The starting design is a 78-residue helical minibinder that lays its second and third helices against a Paenibacillus protein, the JAMM-motif proteasome lid subunit RPN8/RPN11.

Target sequence, possibly a single domain: MESIAITHQASEQLLTICRAALPKEACGVLVGTAAAEGNPATVTHIHAITNIHEDPLRSFRFHPGEWISVYYGMQKNRQALVGFFHSHPTTSAVPSKRDALGFPASGRQNSYWIISMAGGSAPVVQPYRLDNHTFRPLVLMLA

Starting design: NEKFDELVEELRDKAELIRRYFRAIGRDESAEYIYDFFEEVIRELAEREDDEAIDLLEAALDFISDNFGDAIEAVRSQ

Predicted starting complex, target first:
């Protein structure tokens, strides 16, 4: 089973971002350190990106200029792109068929994290790998 | 700025190759989404044409290389 990690501080930031976006889907970038021998990729920072989708309660679309600025900042800070996230305000952390459309990456080891806010005080964070158009769940570790 | 114009041309060409890839695999909605994404980046940065805009264009090209390199190679191999 493949693992991916997030620091406690980044996890708290992620949930804060998703809660603040309600009732809209939050989206953005997960930044940190790349996987190395013996250590999973680890999310240490969260960058929210404005959701510019025309139906933001049920879908997300990254603001392109914001995304490129975040990517540039990661390069300057020597941070690795670990993955992408979006939230489901009212549904479970199970990917919809549209979720692959919301993000353009292909052929890379990006992770795709879905945060369900449907549980109220108990959000669910589920990271995935996208393999041949199929979301495969990853084991989340708190680092 | 000749460097800026060269990078814009390169980014637009690569965005078109990515669009062709996704159309070729039957993902037309994704193809247009991704193309529109990079066209908006180009539009925003063309209005600036400052030193940061050049750095952002280079970052966008790096992003394409890291995330769409295989897609571009697949189109060029056909």
């Amino acid at each position: 089973m493949e693992s991916i990690a997030i620091t406690h501080q980044a996890s708290e930031q992620l949930l804060t971002i998703c809660r603040a976006a309600l009732p809209k889907e939050a989206c953005g970038v997960l930044v940190g350190t790349a996987a190395a021998e013996g250590n999973p990729a680890t999310v240490t920072h969260i960058h929210a990106i404005t959701n510019i989708h025309e139906d933001p309660l049920r879908s997300f679309r990254f603001h392109p200029g914001e995304w490129i600025s975040v990517y540039y900042g990661m390069q300057k800070n020597r941070q690795a792109l670990v993955g992408f996230f979006h939230s489901h305000p009212t549904t479970s952390a199970v990917p919809s068929k549209r979720d692959a459309l919301g993000f353009p990456a292909s052929g890379r080891q990006n992770s795709y994290w879905i945060i369900s806010m449907a549980g109220g005080s108990a959000p669910v964070v589920q990271p995935y790998r996208l393999d041949n158009h199929t979301f495969r769940p990853l084991v989340l570790m708190l680092a | 700025n000749e460097k800026f114009d060269e990078l814009v041309e390169e980014l637009r060409d690569k965005a078109e190759l990515i669009r062709r890839y996704f159309r070729a695999i039957g993902r037309d909605e994704s193809a247009e989404y991704i193309y529109d994404f990079f066209e908006e980046v180009i539009r925003e940065l063309a209005e600036r044409e400052d030193d940061e805009a050049i750095d952002l264009l280079e970052a966008a090209l790096d992003f394409i290389s890291d995330n769409f390199g295989d897609a571009i190679e697949a189109v060029r191999s056909q």

Binder F37, V41, L56, A59 and F63 cover a largely hydrophobic patch formed by target P64, W67, I68, Y71 and Y72. Binder E29, Y33, N67 and F68 meet a second target stretch, L101 to A105, while R27 reaches target H133. Every structure and binding outcome here is a computational prediction, and none comes from an assay.

Each round is compared with the reference, the best design so far. Substitutions are always in the binder.

## Round 1: positions 44 and 59

Do E to K at position 44 and A to P at position 59 damage the interface? Yes, predicted binding suffers badly. In the reference, E44 only grazes the target, while A59 rests on target Y72. The variant cannot be placed reliably. Proline may disrupt the third helix, though the pair leaves the blame unsettled.

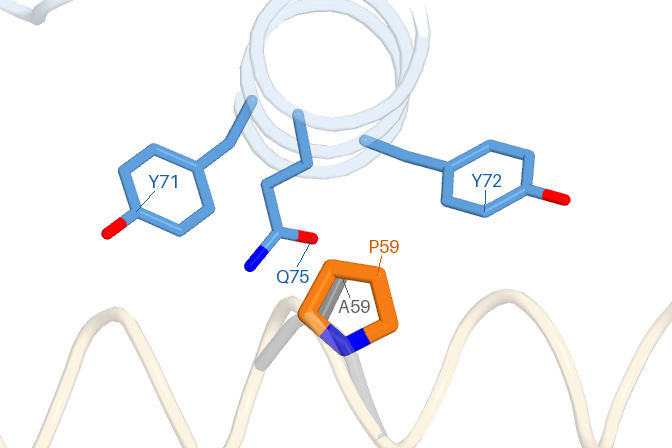
A to P at position 59, overlaid on the earlier pose near target Y71, Y72 and Q75, with the old side chain gray, the new orange and target residues blue. The close-ups each come from a single predicted structure, whose polar contacts are dashed; only those that persist from model to model count as bonds in the text.

## Round 2: position 37

Does F to M at position 37 outperform the reference? No, it is predicted to bind far worse. This second-helix residue keeps target P64 but trades target W67 for P104. A flexible methionine probably cannot replace the fit between two aromatic rings.

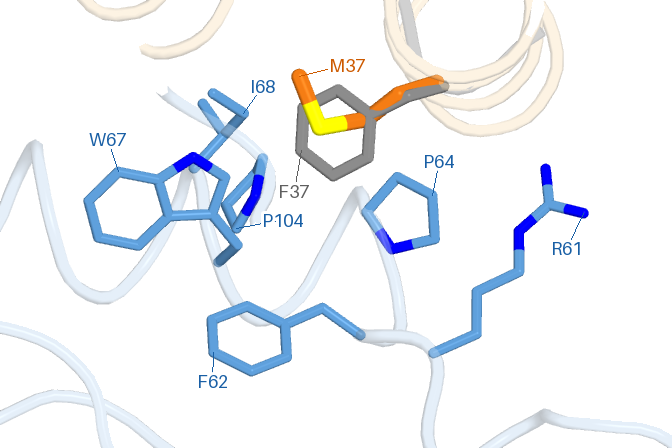
F to M at position 37, with target P64, W67 and P104.

## Round 3: position 59

Would dropping A to R at position 59 mean missing a better binder? No, predicted binding declines steeply. Arginine still meets target Y72, but binder D55 loses its hold on that tyrosine, and packing around target I68 shifts. The long side chain seems to crowd its neighbours.

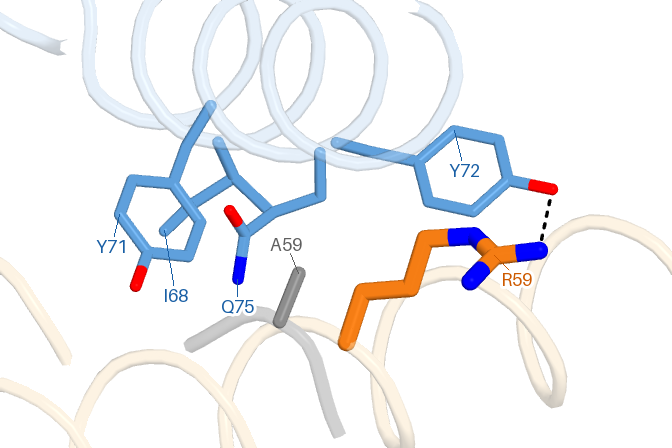
A to R at position 59, with target I68, Y71 and Y72.

## Round 4: position 67

Does N to L at position 67 make a poorer binder? No, the prediction is an equivalent one. In the third helix, N67 touches target A105 and hydrogen-bonds to N110, whereas leucine merely brushes target P104 and S106. New packing by binder F63 and F68 may offset the losses. The starting design remains the reference.

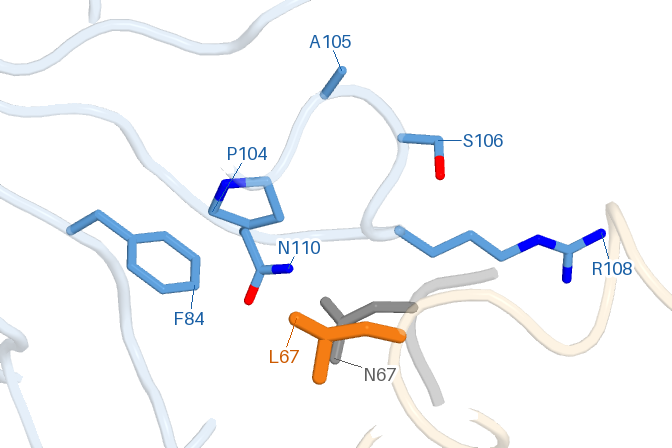
N to L at position 67, with target P104, A105, S106 and N110.

## Round 5: positions 30 and 34

Can you tell whether S to R at position 30 and I to Q at position 34 harm the interface? They likely benefit binding, and both are carried forward. The old second-helix residues hardly reach the target. Now R30 hydrogen-bonds to the backbone of target A100 and F103 and lies against L101, while Q34 bonds to the backbone of target P104. Long polar side chains appear to suit this exposed backbone, although neither substitution can be credited alone.

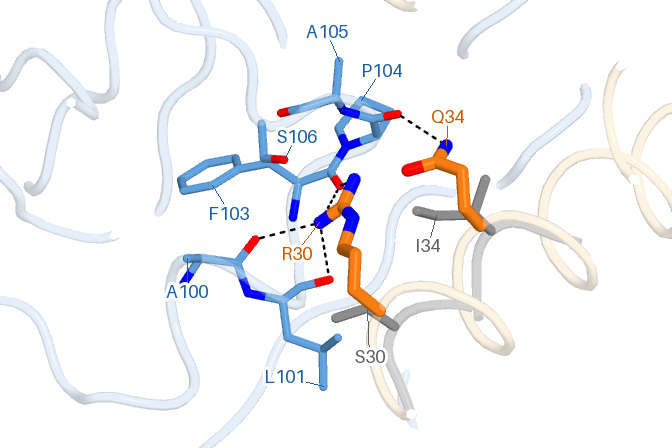
S to R at position 30 and I to Q at position 34, with target A100, L101, F103 and P104.

## Round 6: position 33

Does Y to W at position 33 beat the new reference? No, it is expected to bind less well. Tryptophan spreads over target G102 to P104 but lacks tyrosine's hydrogen bond to the G102 backbone. Binder R30 and Q34 lose their backbone bonds too, suggesting that the larger ring disturbs the whole polar network.

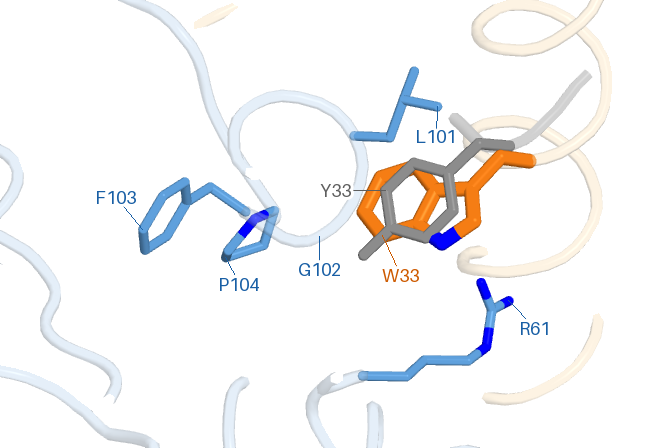
Y to W at position 33, with target R61 and L101 to P104.

## Round 7: position 30

If we pass over R to K at position 30, do we miss a better binder? No, modelled binding is about the same, and arginine stays. Lysine keeps the backbone bond to target F103 and moves the other from A100 to L101. Either long, positively charged donor seems to serve.

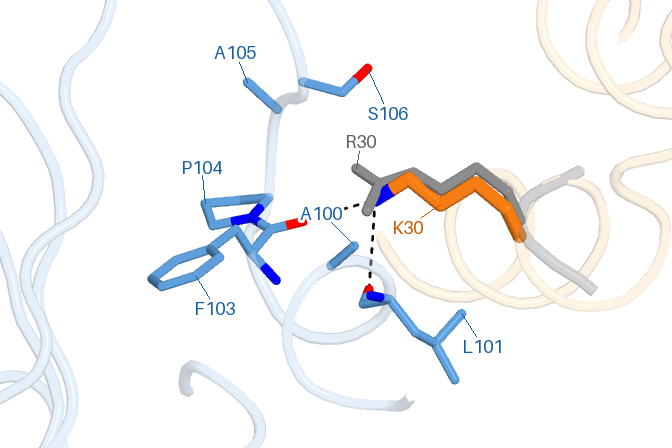
R to K at position 30, with target A100, L101 and F103.

## Round 8: position 40

Is the variant with E to N at position 40 a poorer binder? No, it is computed to be equivalent. Asparagine gives up a salt bridge to target R61 but still rests on target P64, so that charge pair apparently adds little.

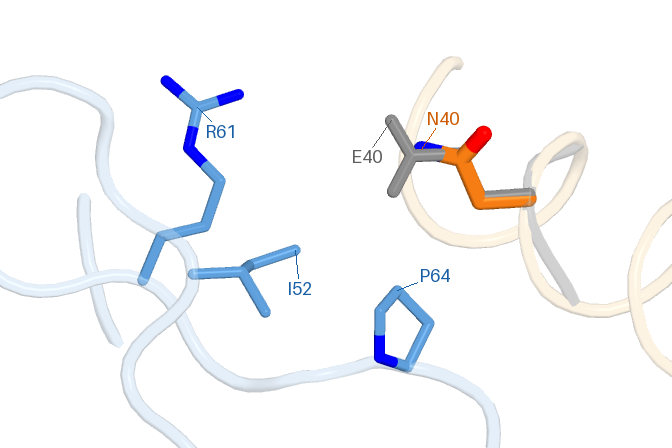
E to N at position 40, with target R61 and P64.

## Round 9: positions 56 and 68

Do L to Y at position 56 and F to W at position 68 damage the interface? No, binding likely holds. Y56 keeps target I68 and Y72 and adds S69. W68 stays on target A105, though binder N67 loses that contact. The larger rings seem tolerated together, but neither is kept.

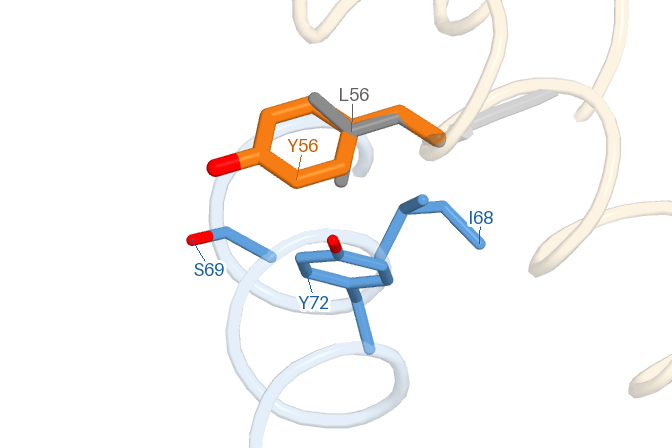
L to Y at position 56, with target I68, S69 and Y72.

## Round 10: positions 27 and 66

Does R to Q at position 27, with D to E at position 66, outperform the reference? No, they are predicted to perform alike. From the binder's loop, glutamine touches and hydrogen-bonds to target H133 just as arginine does, so the charge looks dispensable. E66 loses aspartate's bond to target Y71 at no evident cost to the pair.

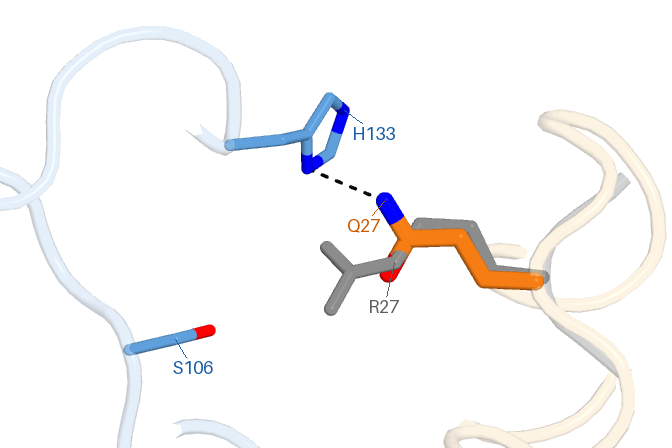
R to Q at position 27, with target S106 and H133.

## Round 11: position 22

Would discarding F to Q at position 22 cost us a better binder? No, expected binding is much the same. This first-helix phenylalanine only skims target S106, and glutamine makes no lasting contact, so there is probably little to lose.

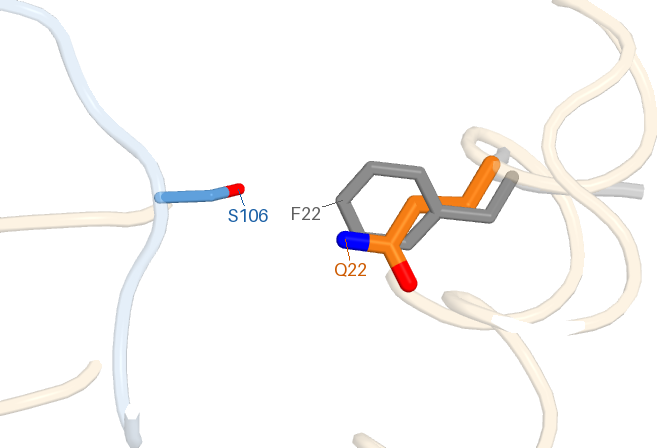
F to Q at position 22, with target S106.

## Round 12: positions 30 and 44

Do R to W at position 30 and E to K at position 44 give a poorer binder? Yes, a far poorer one by prediction. Tryptophan lies on target A100 and L101 without arginine's backbone bonds, and binder N67 loses target A105 and Q109. The missing bonds are a plausible cause. However, K44, which finds no stable partner here, appears in two large losses and is never tested alone.

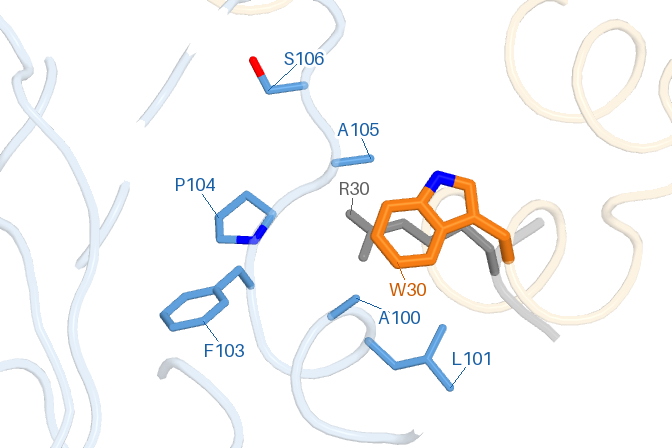
R to W at position 30, with target A100, L101 and F103.

## Round 13: position 67

Does N to M at position 67 hurt the interface? No, it is predicted to help, and it joins the reference. Methionine gives up hydrogen bonds to target Q109 and N110 and instead nestles against A105 and Q109. Its unbranched chain may reach a surface that leucine misses, though leucine's result comes from an earlier reference.

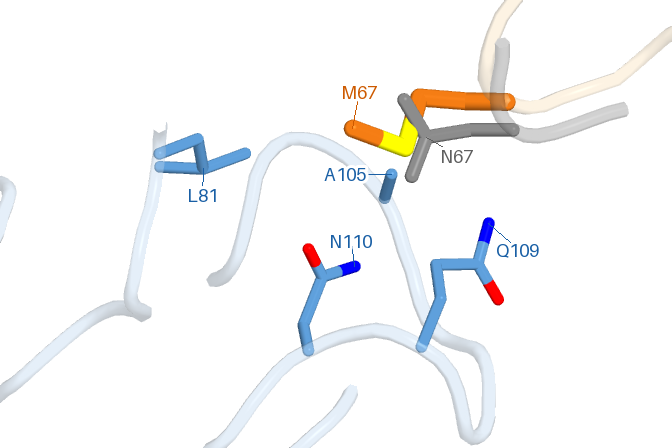
N to M at position 67, with target L81, A105, Q109 and N110.

## Round 14: position 59

Does A to W at position 59 improve on the reference? No, modelled binding is far worse. With no dependable pose, there are no new contacts to read. Alongside the proline and arginine variants, this suggests that the space against target Y72 needs a small, helix-friendly residue.

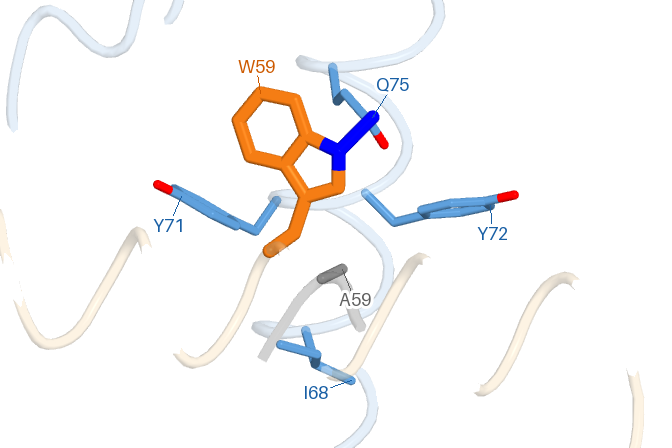
A to W at position 59, with target I68, Y71 and Y72.

## Round 15: positions 13 and 16

Do we overlook a better binder by leaving out D to S at position 13 and E to R at position 16? No, computed binding stays level. These first-helix positions have no persistent target contact before or after, which probably explains the indifference to charge.

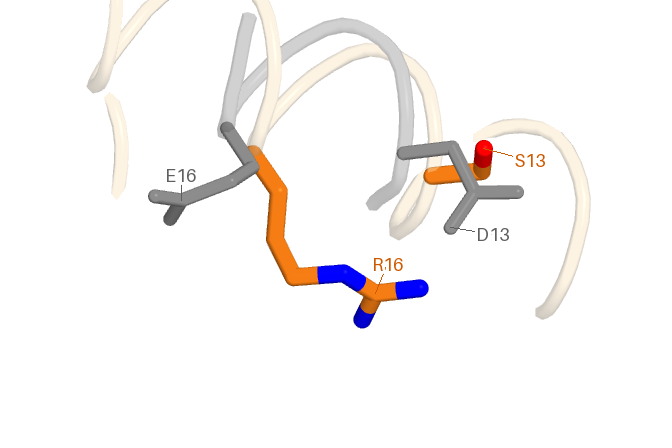
D to S at position 13 and E to R at position 16, with no target residue close enough to draw.

## Round 16: position 63

Is the variant with F to Y at position 63 a poorer binder? No, it is predicted to be a better one, and it becomes the reference. The third-helix ring keeps target W67 and Y71, gains I68 and leaves A105. Tyrosine also hydrogen-bonds to target W67 and the P104 backbone, so its hydroxyl appears to link the two target patches.

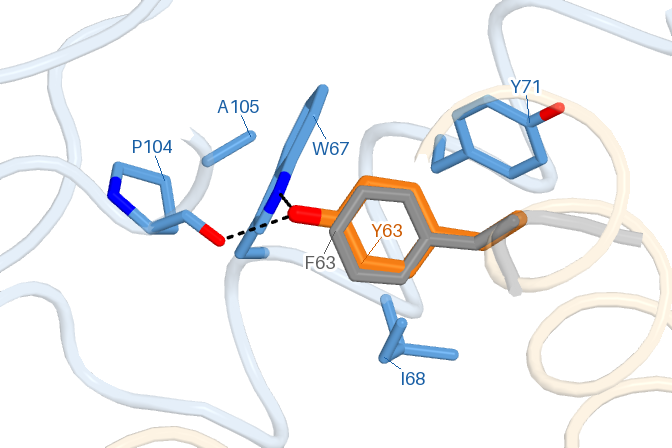
F to Y at position 63, with target W67, I68, Y71 and P104.

## Round 17: position 60

Would you say A to M at position 60 damages the interface? Yes, binding is expected to suffer greatly. Both residues touch target I68, but with methionine, binder F37 loses I68, Y33 loses target P104, and Y63 loses its bond to target W67. The added bulk probably wedges the interface apart.

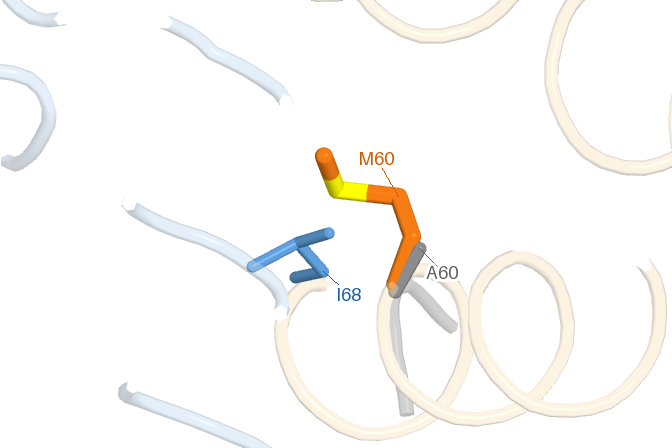
A to M at position 60, with target I68.

## Round 18: position 68

Does F to M at position 68 outperform the reference? No, it is predicted to underperform. Methionine still touches target A105, but neighbours rearrange: binder Q34 and Y63 gain bonds to the A105 backbone, while Y63 loses its bond to target W67. Since tryptophan is tolerated in round 9, an aromatic ring may steady this region.

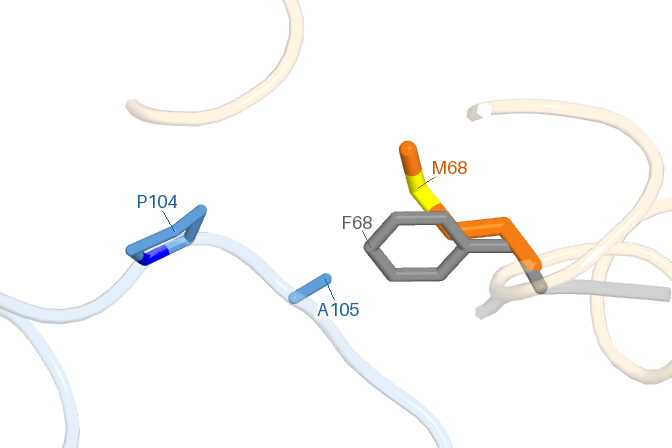
F to M at position 68, with target P104 and A105.

## What the target wants

The best design, predicted with a confident interface to bind far better than the start, is: NEKFDELVEELRDKAELIRRYFRAIGRDERAEYQYDFFEEVIRELAEREDDEAIDLLEAALDYISDMFGDAIEAVRSQ

It carries S to R at position 30, I to Q at position 34, F to Y at position 63 and N to M at position 67.

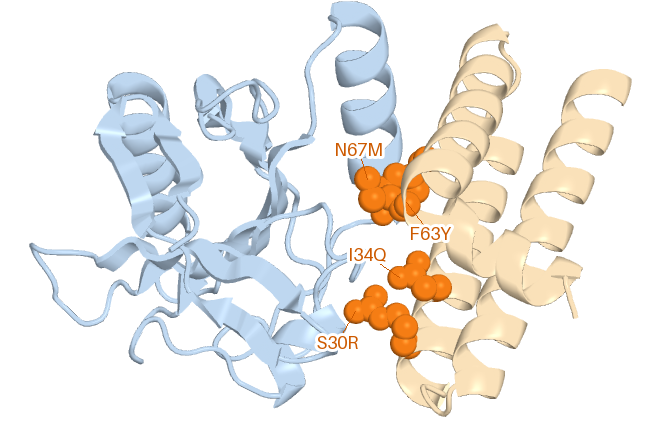
The final complex, with the target pale blue, the binder pale orange and the substituted side chains as orange spheres.

Against the target's P64 to Y72 patch, the predictions favor a close-fitting hydrophobic face: phenylalanine at binder position 37, tyrosine at 63 for both packing and hydrogen bonds, and alanines at 59 and 60. Along the target's A100 to P104 backbone, they favor hydrogen-bond donors: arginine or lysine at binder position 30, together with glutamine at 34 and tyrosine at 33. Near target A105, they prefer methionine at binder position 67 and an aromatic ring at 68.

The substitutions tried at binder positions 13, 16, 22, 27, 40, 56 and 66 make little predicted difference. The predictions argue against bulk at 59 or 60, methionine at 37 or 68, and tryptophan at 33. Proline at 59, tryptophan at 30 and lysine at 44 are also suspect, though each is seen only in a pair.